Scientist: The site on riboflavin synthase pairs a largely hydrophobic helix with polar loops and charged side chains. How does a small binder cover the greasy surface while satisfying the polar groups around it? Here are the sequences.

Target: MQGHVDGVGEVVRVEREGDHVLLDVRLPRVVRDVTVLHGSIAMGGVSLTVNAMPEPDVAQVALIPYTWEVTNLRDLTPGDGVNLEGDMLGKFVVEYLERTGRGGPRPGE

Starting binder, 68 residues: GPIKLFESPLIKHELTEDNNIITTLKPDPDDPDDYLKKDEVLYKPFADRKIAEEYMDSLLKKIEKYLQ

In silico complex, binder last:
């Protein structure tokens, strides 16, 4: 299985909170549509869990020291782009609904 | 109380007692050209019950507009 980049997000906040780093990323529509609280999202090729959604189009992940130390995510600062891949379960569900003609384009944002 | 089961003609989401979210995509009985030949089942386990419940709620809200 090859990794897929669904879009590029924009880092909007990087903040240390206790032993974790909180990384907030604004999501392009195709990723946003399949992103849910506590679901999965890949950022920079790193599979992470959505810790919070501070805005409907912003996902926050919480990075523990090991993940921070061994990935390039530690170099991100606000304004940087980051490659995103949306939740596989979410993509499967949305694609199925759209294929059957019942999902259609997502209304609004 | 927390939603433990959602079911429609095309999709089912169940939050189990052991904190799994089981999503079942079902063939459309009214579409003979549906490539889905049988149920497709996806599992997402959680260790924490409250986290699983929040995921379920968020998931259902995200897809409600697709289930007209």
């Amino acid at each position: 299985m090859q990794g897929h980049v669904d879009g590029v997000g924009e880092v909007v906040r990087v903040e240390r909170e206790g032993d974790h780093v909180l990384l907030d990323v604004r999501l392009p529509r195709v990723v946003r549509d399949v992103t849910v609280l506590h679901g999965s999202i890949a950022m920079g090729g790193v599979s992470l869990t959505v810790n919070a959604m501070p805005e409907p189009d912003v996902a926050q992940v919480a990075l523990i020291p090991y993940t921070w130390e061994v990935t390039n995510l530690r170099d991100l600062t606000p304004g940087d782009g980051v490659n995103l891949e949306g939740d596989m379960l979410g993509k499967f569900v949305v694609e199925y609904l759209e294929r059957t003609g019942r999902g259609g384009p997502r209304p609004g944002e | 109380g927390p939603i433990k089961l959602f079911e429609s003609p095309l999709i089912k989401h169940e939050l189990t007692e052991d904190n799994n979210i089981i999503t079942t995509l079902k063939p459309d009985p009214d579409d003979p050209d549906d490539y889905l030949k049988k149920d497709e089942v996806l599992y997402k386990p959680f260790a924490d019950r409250k986290i699983a419940e929040e995921y379920m709620d968020s998931l259902l809200k995200k897809i409600e507009k697709y289930l007209q």

Colleague: All structures and binding outcomes here come from prediction, and none is measured. Initially, the binder's strands and loops cover the target's helix at L89, F92, V93 and Y96, while its own helix lies along target V36 to G39.

Scientist: In the first trial, is K62L predicted to be an improvement or a regression?

Colleague: Neither; it performs on par. The lysine, on the binder's helix, hydrogen-bonds to the backbone of target R32 and T35 and touches D33 and V36. Leucine trades that for packing on target V94, perhaps an even exchange. K62 stays.

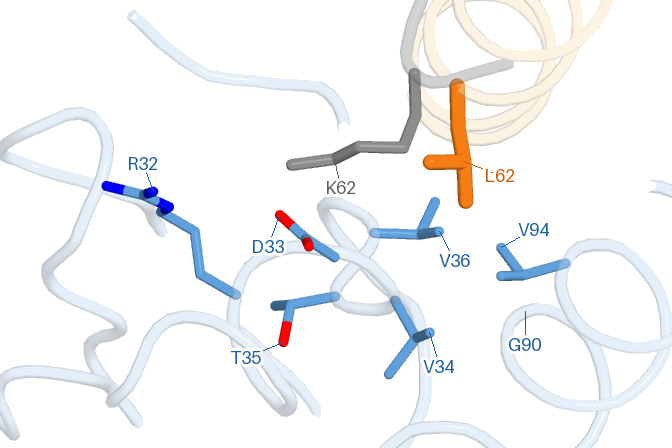
K62L near target R32 to V36 and V94, with the old side chain gray, the new one orange and target residues blue. Throughout, dashed lines are the polar contacts of just the one model drawn; the discussion ignores those that don't recur across predictions.

Scientist: Does E54Y weaken predicted binding?

Colleague: No, it is about unchanged. This helix position loses its hydrogen bond to target H38, and the ring packs against L37 and H38 instead. Elsewhere the binder gains polar contacts with target D87 and loses some packing on F92. The changes may cancel, and E54 stays.

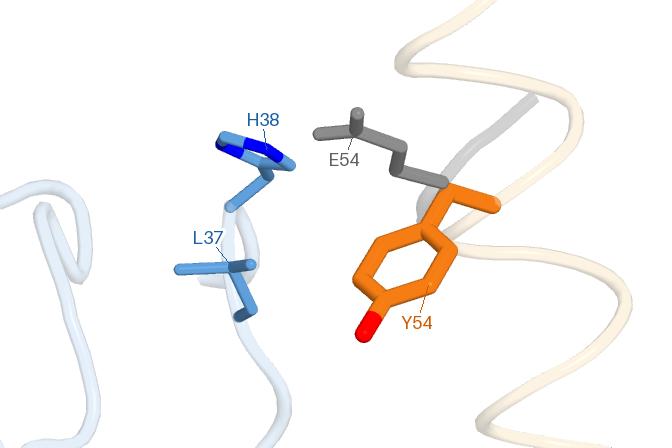
E54Y beside target L37 and H38.

Scientist: How does Y35Q look?

Colleague: Unremarkable, with computed binding much the same. The binder's loop tyrosine rests on target R99, whereas glutamine finds no lasting partner. That contact seems dispensable, but the mutation is not kept.

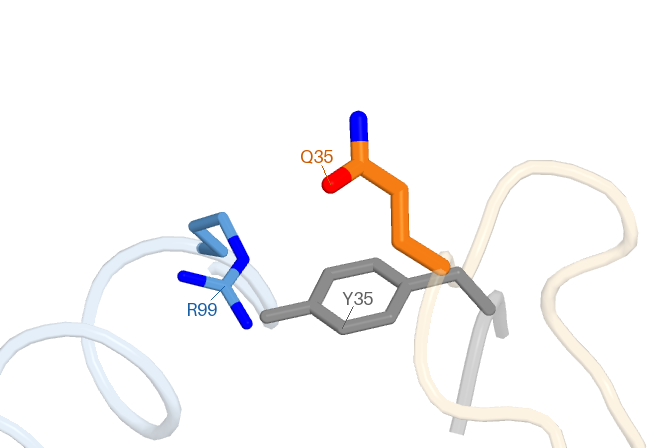
Y35Q beside target R99.

Scientist: Is L25Y favourable or unfavourable?

Colleague: Unfavourable in the prediction. L25 reaches from a binder strand to target F92, V93 and Y96. With tyrosine, the binder cannot be placed reliably, so I can only infer that a larger, hydroxyl-bearing ring fits this hydrophobic patch poorly. L25 stays.

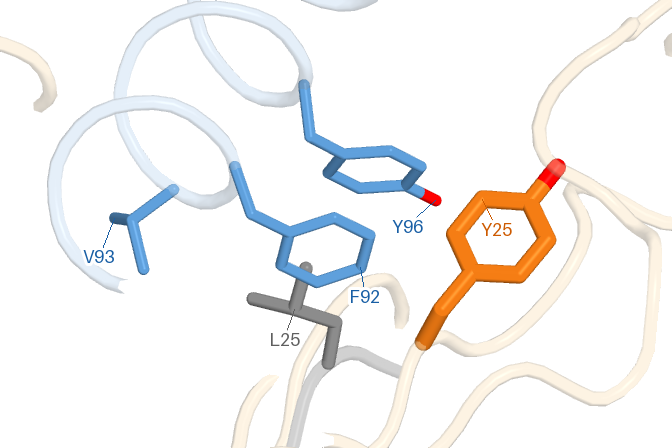
L25Y with target F92, V93 and Y96.

Scientist: Is the T23V variant predicted to bind more strongly?

Colleague: Yes, it appears to. Both residues only graze target L89 and V93 from that same strand, but binder L59 and I63 now pack on target L89 and L97, respectively. Swapping a hydroxyl for a methyl plausibly suits these oily surroundings without adding much bulk. This becomes the best design so far.

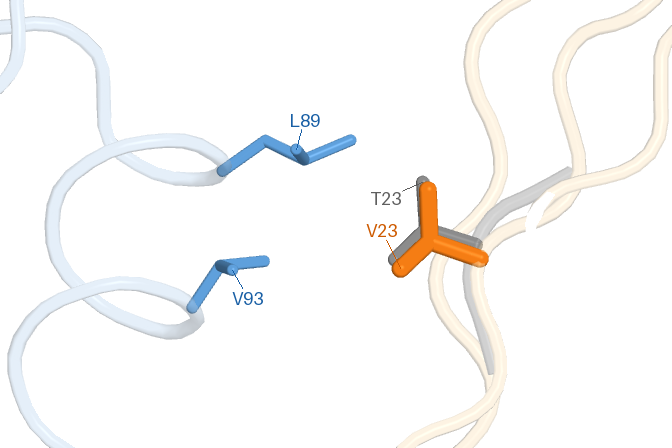
T23V near target L89 and V93.

Scientist: Is F46L an improvement on that, or a regression?

Colleague: A predicted regression. Either side chain in this binder loop just brushes target H38, while binder L59 loses its contact with target L89. The ring may support the binder's own packing, though the direct contacts explain little. F46 stays.

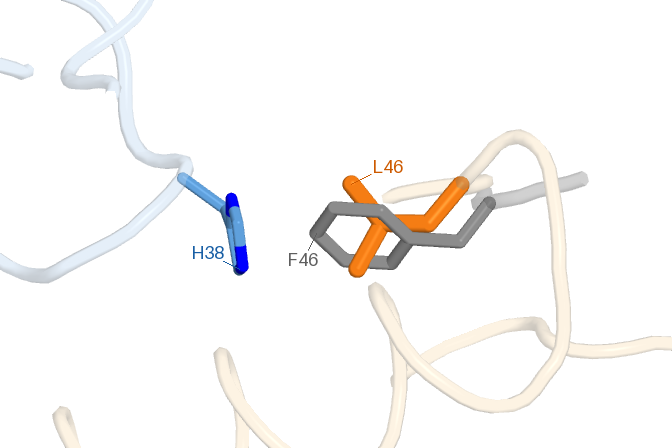
F46L near target H38.

Scientist: Does Y66R make it a weaker binder?

Colleague: No, a stronger one, by prediction. Near the end of the binder's helix, tyrosine packs on target L97, E98 and G104 and hydrogen-bonds to E98. Arginine lies against V94 and L97 and forms a salt bridge with E98. Its long stem and charged tip probably suit this mixed surface, even though binder contacts with target R102 and L89 are lost. It joins T23V in the best design so far.

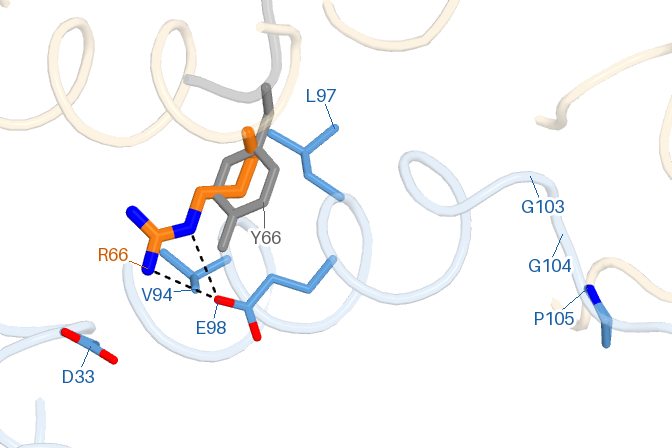
Y66R with target D33, V94, L97, E98 and G103 to P105.

Scientist: How does L42A look?

Colleague: Poor; modelled binding deteriorates. The leucine, on a binder strand, covers target L89 and F92, but alanine reaches only F92. The binder shifts, and K26 loses its backbone hydrogen bond to target Y96. Leucine's bulk seems to help seat the binder, so it stays.

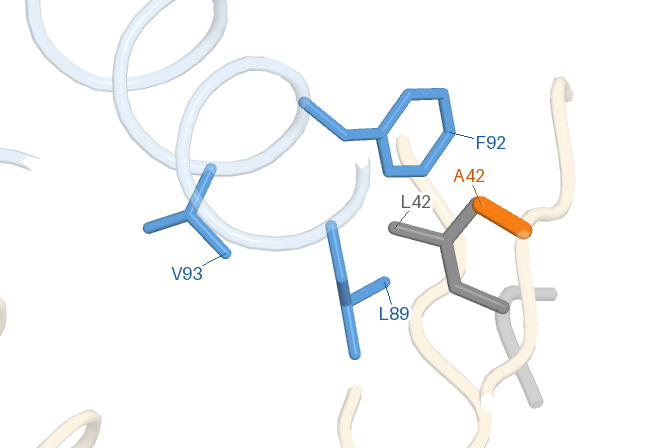
L42A with target L89, F92 and V93.

Scientist: Is Y35P favourable or unfavourable?

Colleague: Neither; the prediction looks neutral. In this design, the binder's tyrosine touches target Y96 and R99 and hydrogen-bonds to R99. Proline retains only the packing on R99. As with glutamine, the loop seems to manage without the aromatic ring. The mutation is not kept.

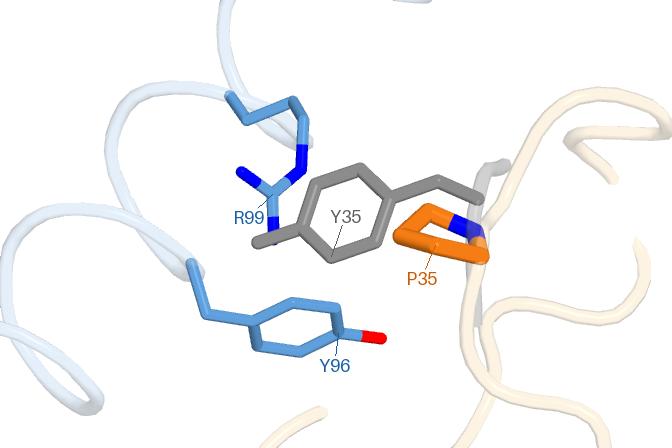
Y35P beside target Y96 and R99.

Scientist: Is A47T predicted to strengthen binding?

Colleague: Yes, it appears to. Neither residue in this binder loop touches the target consistently, although binder D28 regains a salt bridge with target R102. An effect on loop shape is possible, but the contacts don't establish it. The best design so far now includes A47T.

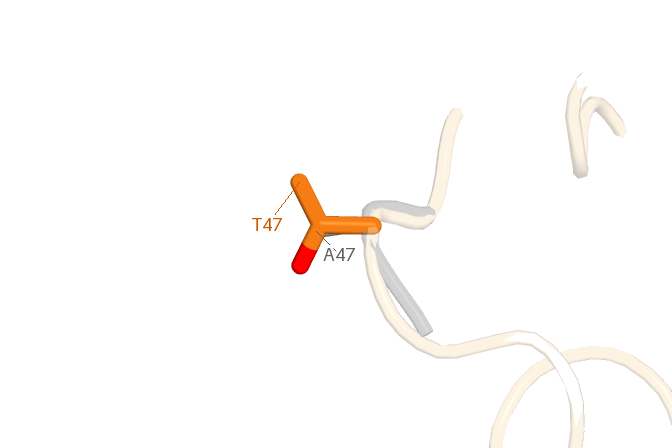
A47T, with no target residue close enough to be drawn.

Scientist: Is L10F+L67Y an improvement or a regression?

Colleague: A large predicted regression. In a binder loop, L10 packs on target L97, whereas phenylalanine meets Y96 and R102. On the binder's helix, position 67 goes from grazing target L97 to packing against it. Meanwhile binder L25, D34 and F46 lose packing on target V93, Y96 and H38, respectively. The added bulk may unsettle the fit, but neither mutation can be blamed individually. Both are dropped.

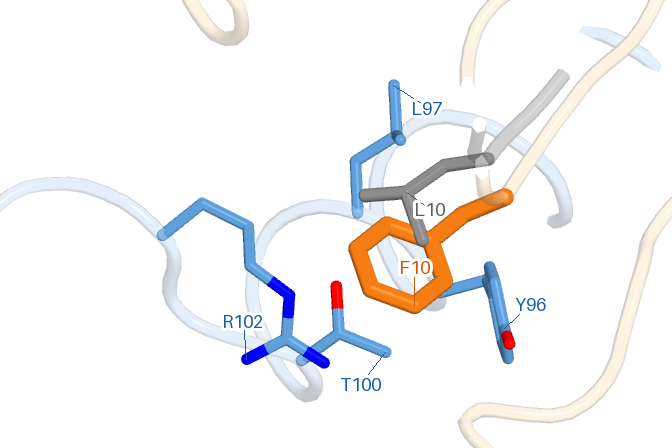
L10F with target Y96, L97, T100 and R102.

Scientist: Does L42A weaken binding now that T47 is present?

Colleague: Yes, it is predicted to be far weaker. Alanine touches target M88 and F92 but gives up L89. Again binder L25 leaves target V93, and the hydrogen bond from binder K26 to target Y96 disappears. The repetition suggests that L42 supports contacts well beyond its own, and it stays.

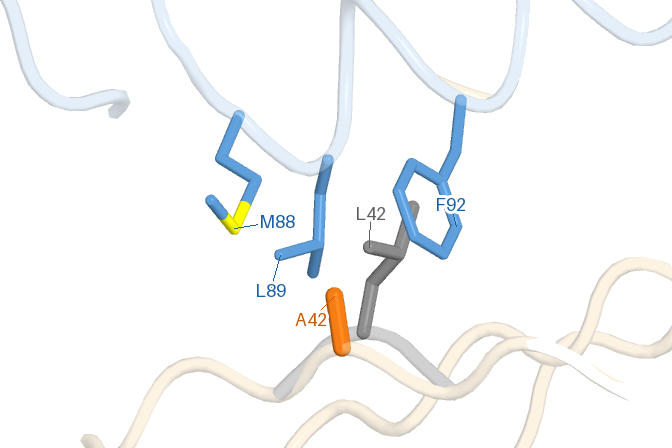
L42A with target M88, L89 and F92, the old binder laid onto the new pose.

Scientist: How does K62L look on the best design so far?

Colleague: Unremarkable, with predicted binding about level. Leucine packs on target D33, V34 and V94, but the lysine's hydrogen bonds to the target backbone go, as does a salt bridge between binder R66 and target D33. Packing again seems to offset polar losses, and K62 stays.

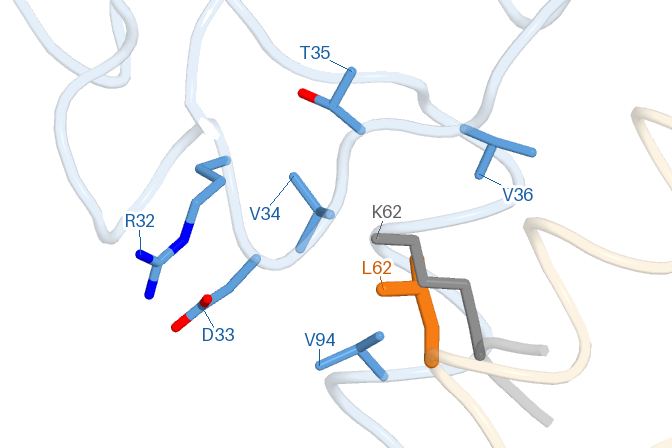
K62L with target R32 to V36 and V94.

Scientist: Is Y55E favourable or unfavourable?

Colleague: Strongly unfavourable, as computed. The tyrosine extends from the binder's helix across target V36, H38 and G39. The glutamate variant has no dependable docked arrangement. Losing a broad ring and putting a charge where water may be scarce are both plausible costs. Y55 stays.

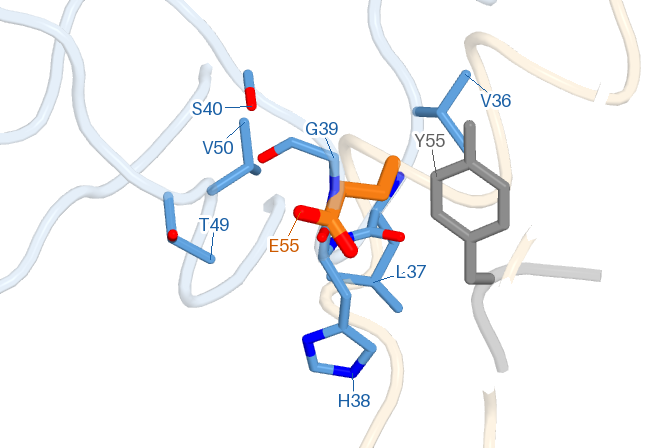
Y55E with target V36 to S40, T49 and V50, the variant laid onto the earlier design's pose.

Scientist: Is the M56F+K62L variant predicted to bind more strongly?

Colleague: Yes, it appears to. Position 56, on the binder's helix, makes no persistent target contact with either side chain. L62 again exchanges hydrogen bonds for packing on target D33, V34 and V94. Since K62L alone is neutral on this same design, the gain seems to need F56, perhaps through packing within the binder. Whether F56 would suffice alone is unknown. Both enter the best design so far.

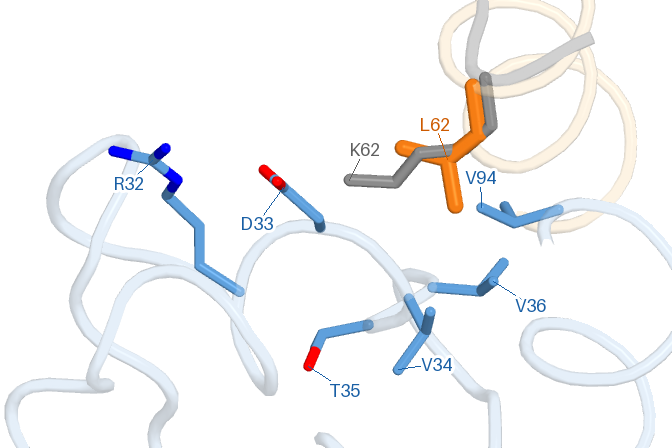
K62L, from M56F+K62L, with target R32 to V36 and V94.

Scientist: Is V23Y an improvement or a regression?

Colleague: A large regression in the prediction. Valine only skims target L89 and V93, while tyrosine packs on V93, and binder L62 moves from target V94 to V36. Given that valine also outperforms threonine, this strand position seems to suit something both small and nonpolar. V23 stays.

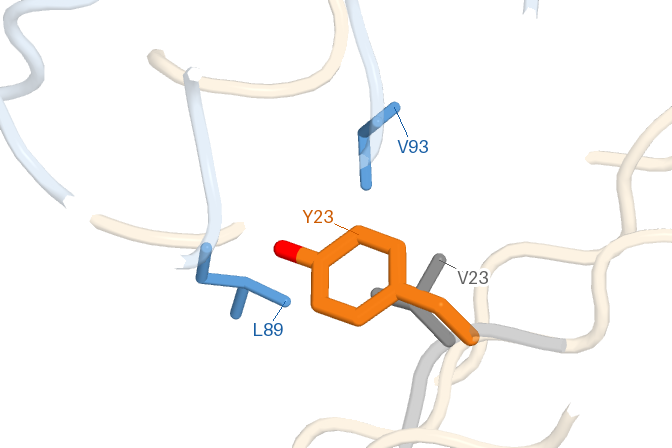
V23Y near target L89 and V93.

Scientist: Which design comes out best overall?

Colleague: The one carrying T23V+A47T+M56F+K62L+Y66R. It has a confidently modelled interface and is predicted to bind far better than the starting design.

Final binder: GPIKLFESPLIKHELTEDNNIIVTLKPDPDDPDDYLKKDEVLYKPFTDRKIAEEYFDSLLKLIEKRLQ

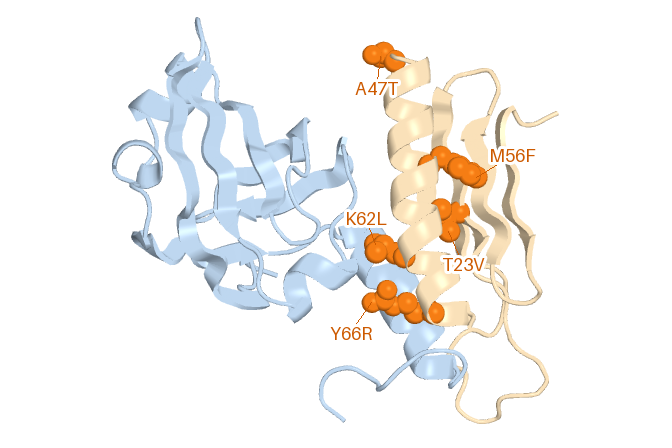
The whole final complex, with the target pale blue, the binder pale orange and side chains that differ from the start as orange spheres.

Scientist: So what does this target want from a binder?

Colleague: The predictions favour well-fitted hydrophobic side chains against the target's helix: leucine at binder position 42 over target L89 and F92, leucine at 25 over V93 and Y96, and a compact valine at 23. They favour tyrosine at binder position 55 across target V36 to G39, and arginine at 66, reaching past target V94 and L97 to E98. Polar support comes from binder K26 and D34 to target Y96, and from binder D28 to target R102.

With little or no direct contact, they also favour binder F46, T47 and F56, the last alongside L62. Binder positions 35, 54 and 62 tolerate the substitutions tried. They disfavour tyrosine at binder positions 23 or 25, alanine at 42, leucine at 46, glutamate at 55, and the pair L10F+L67Y.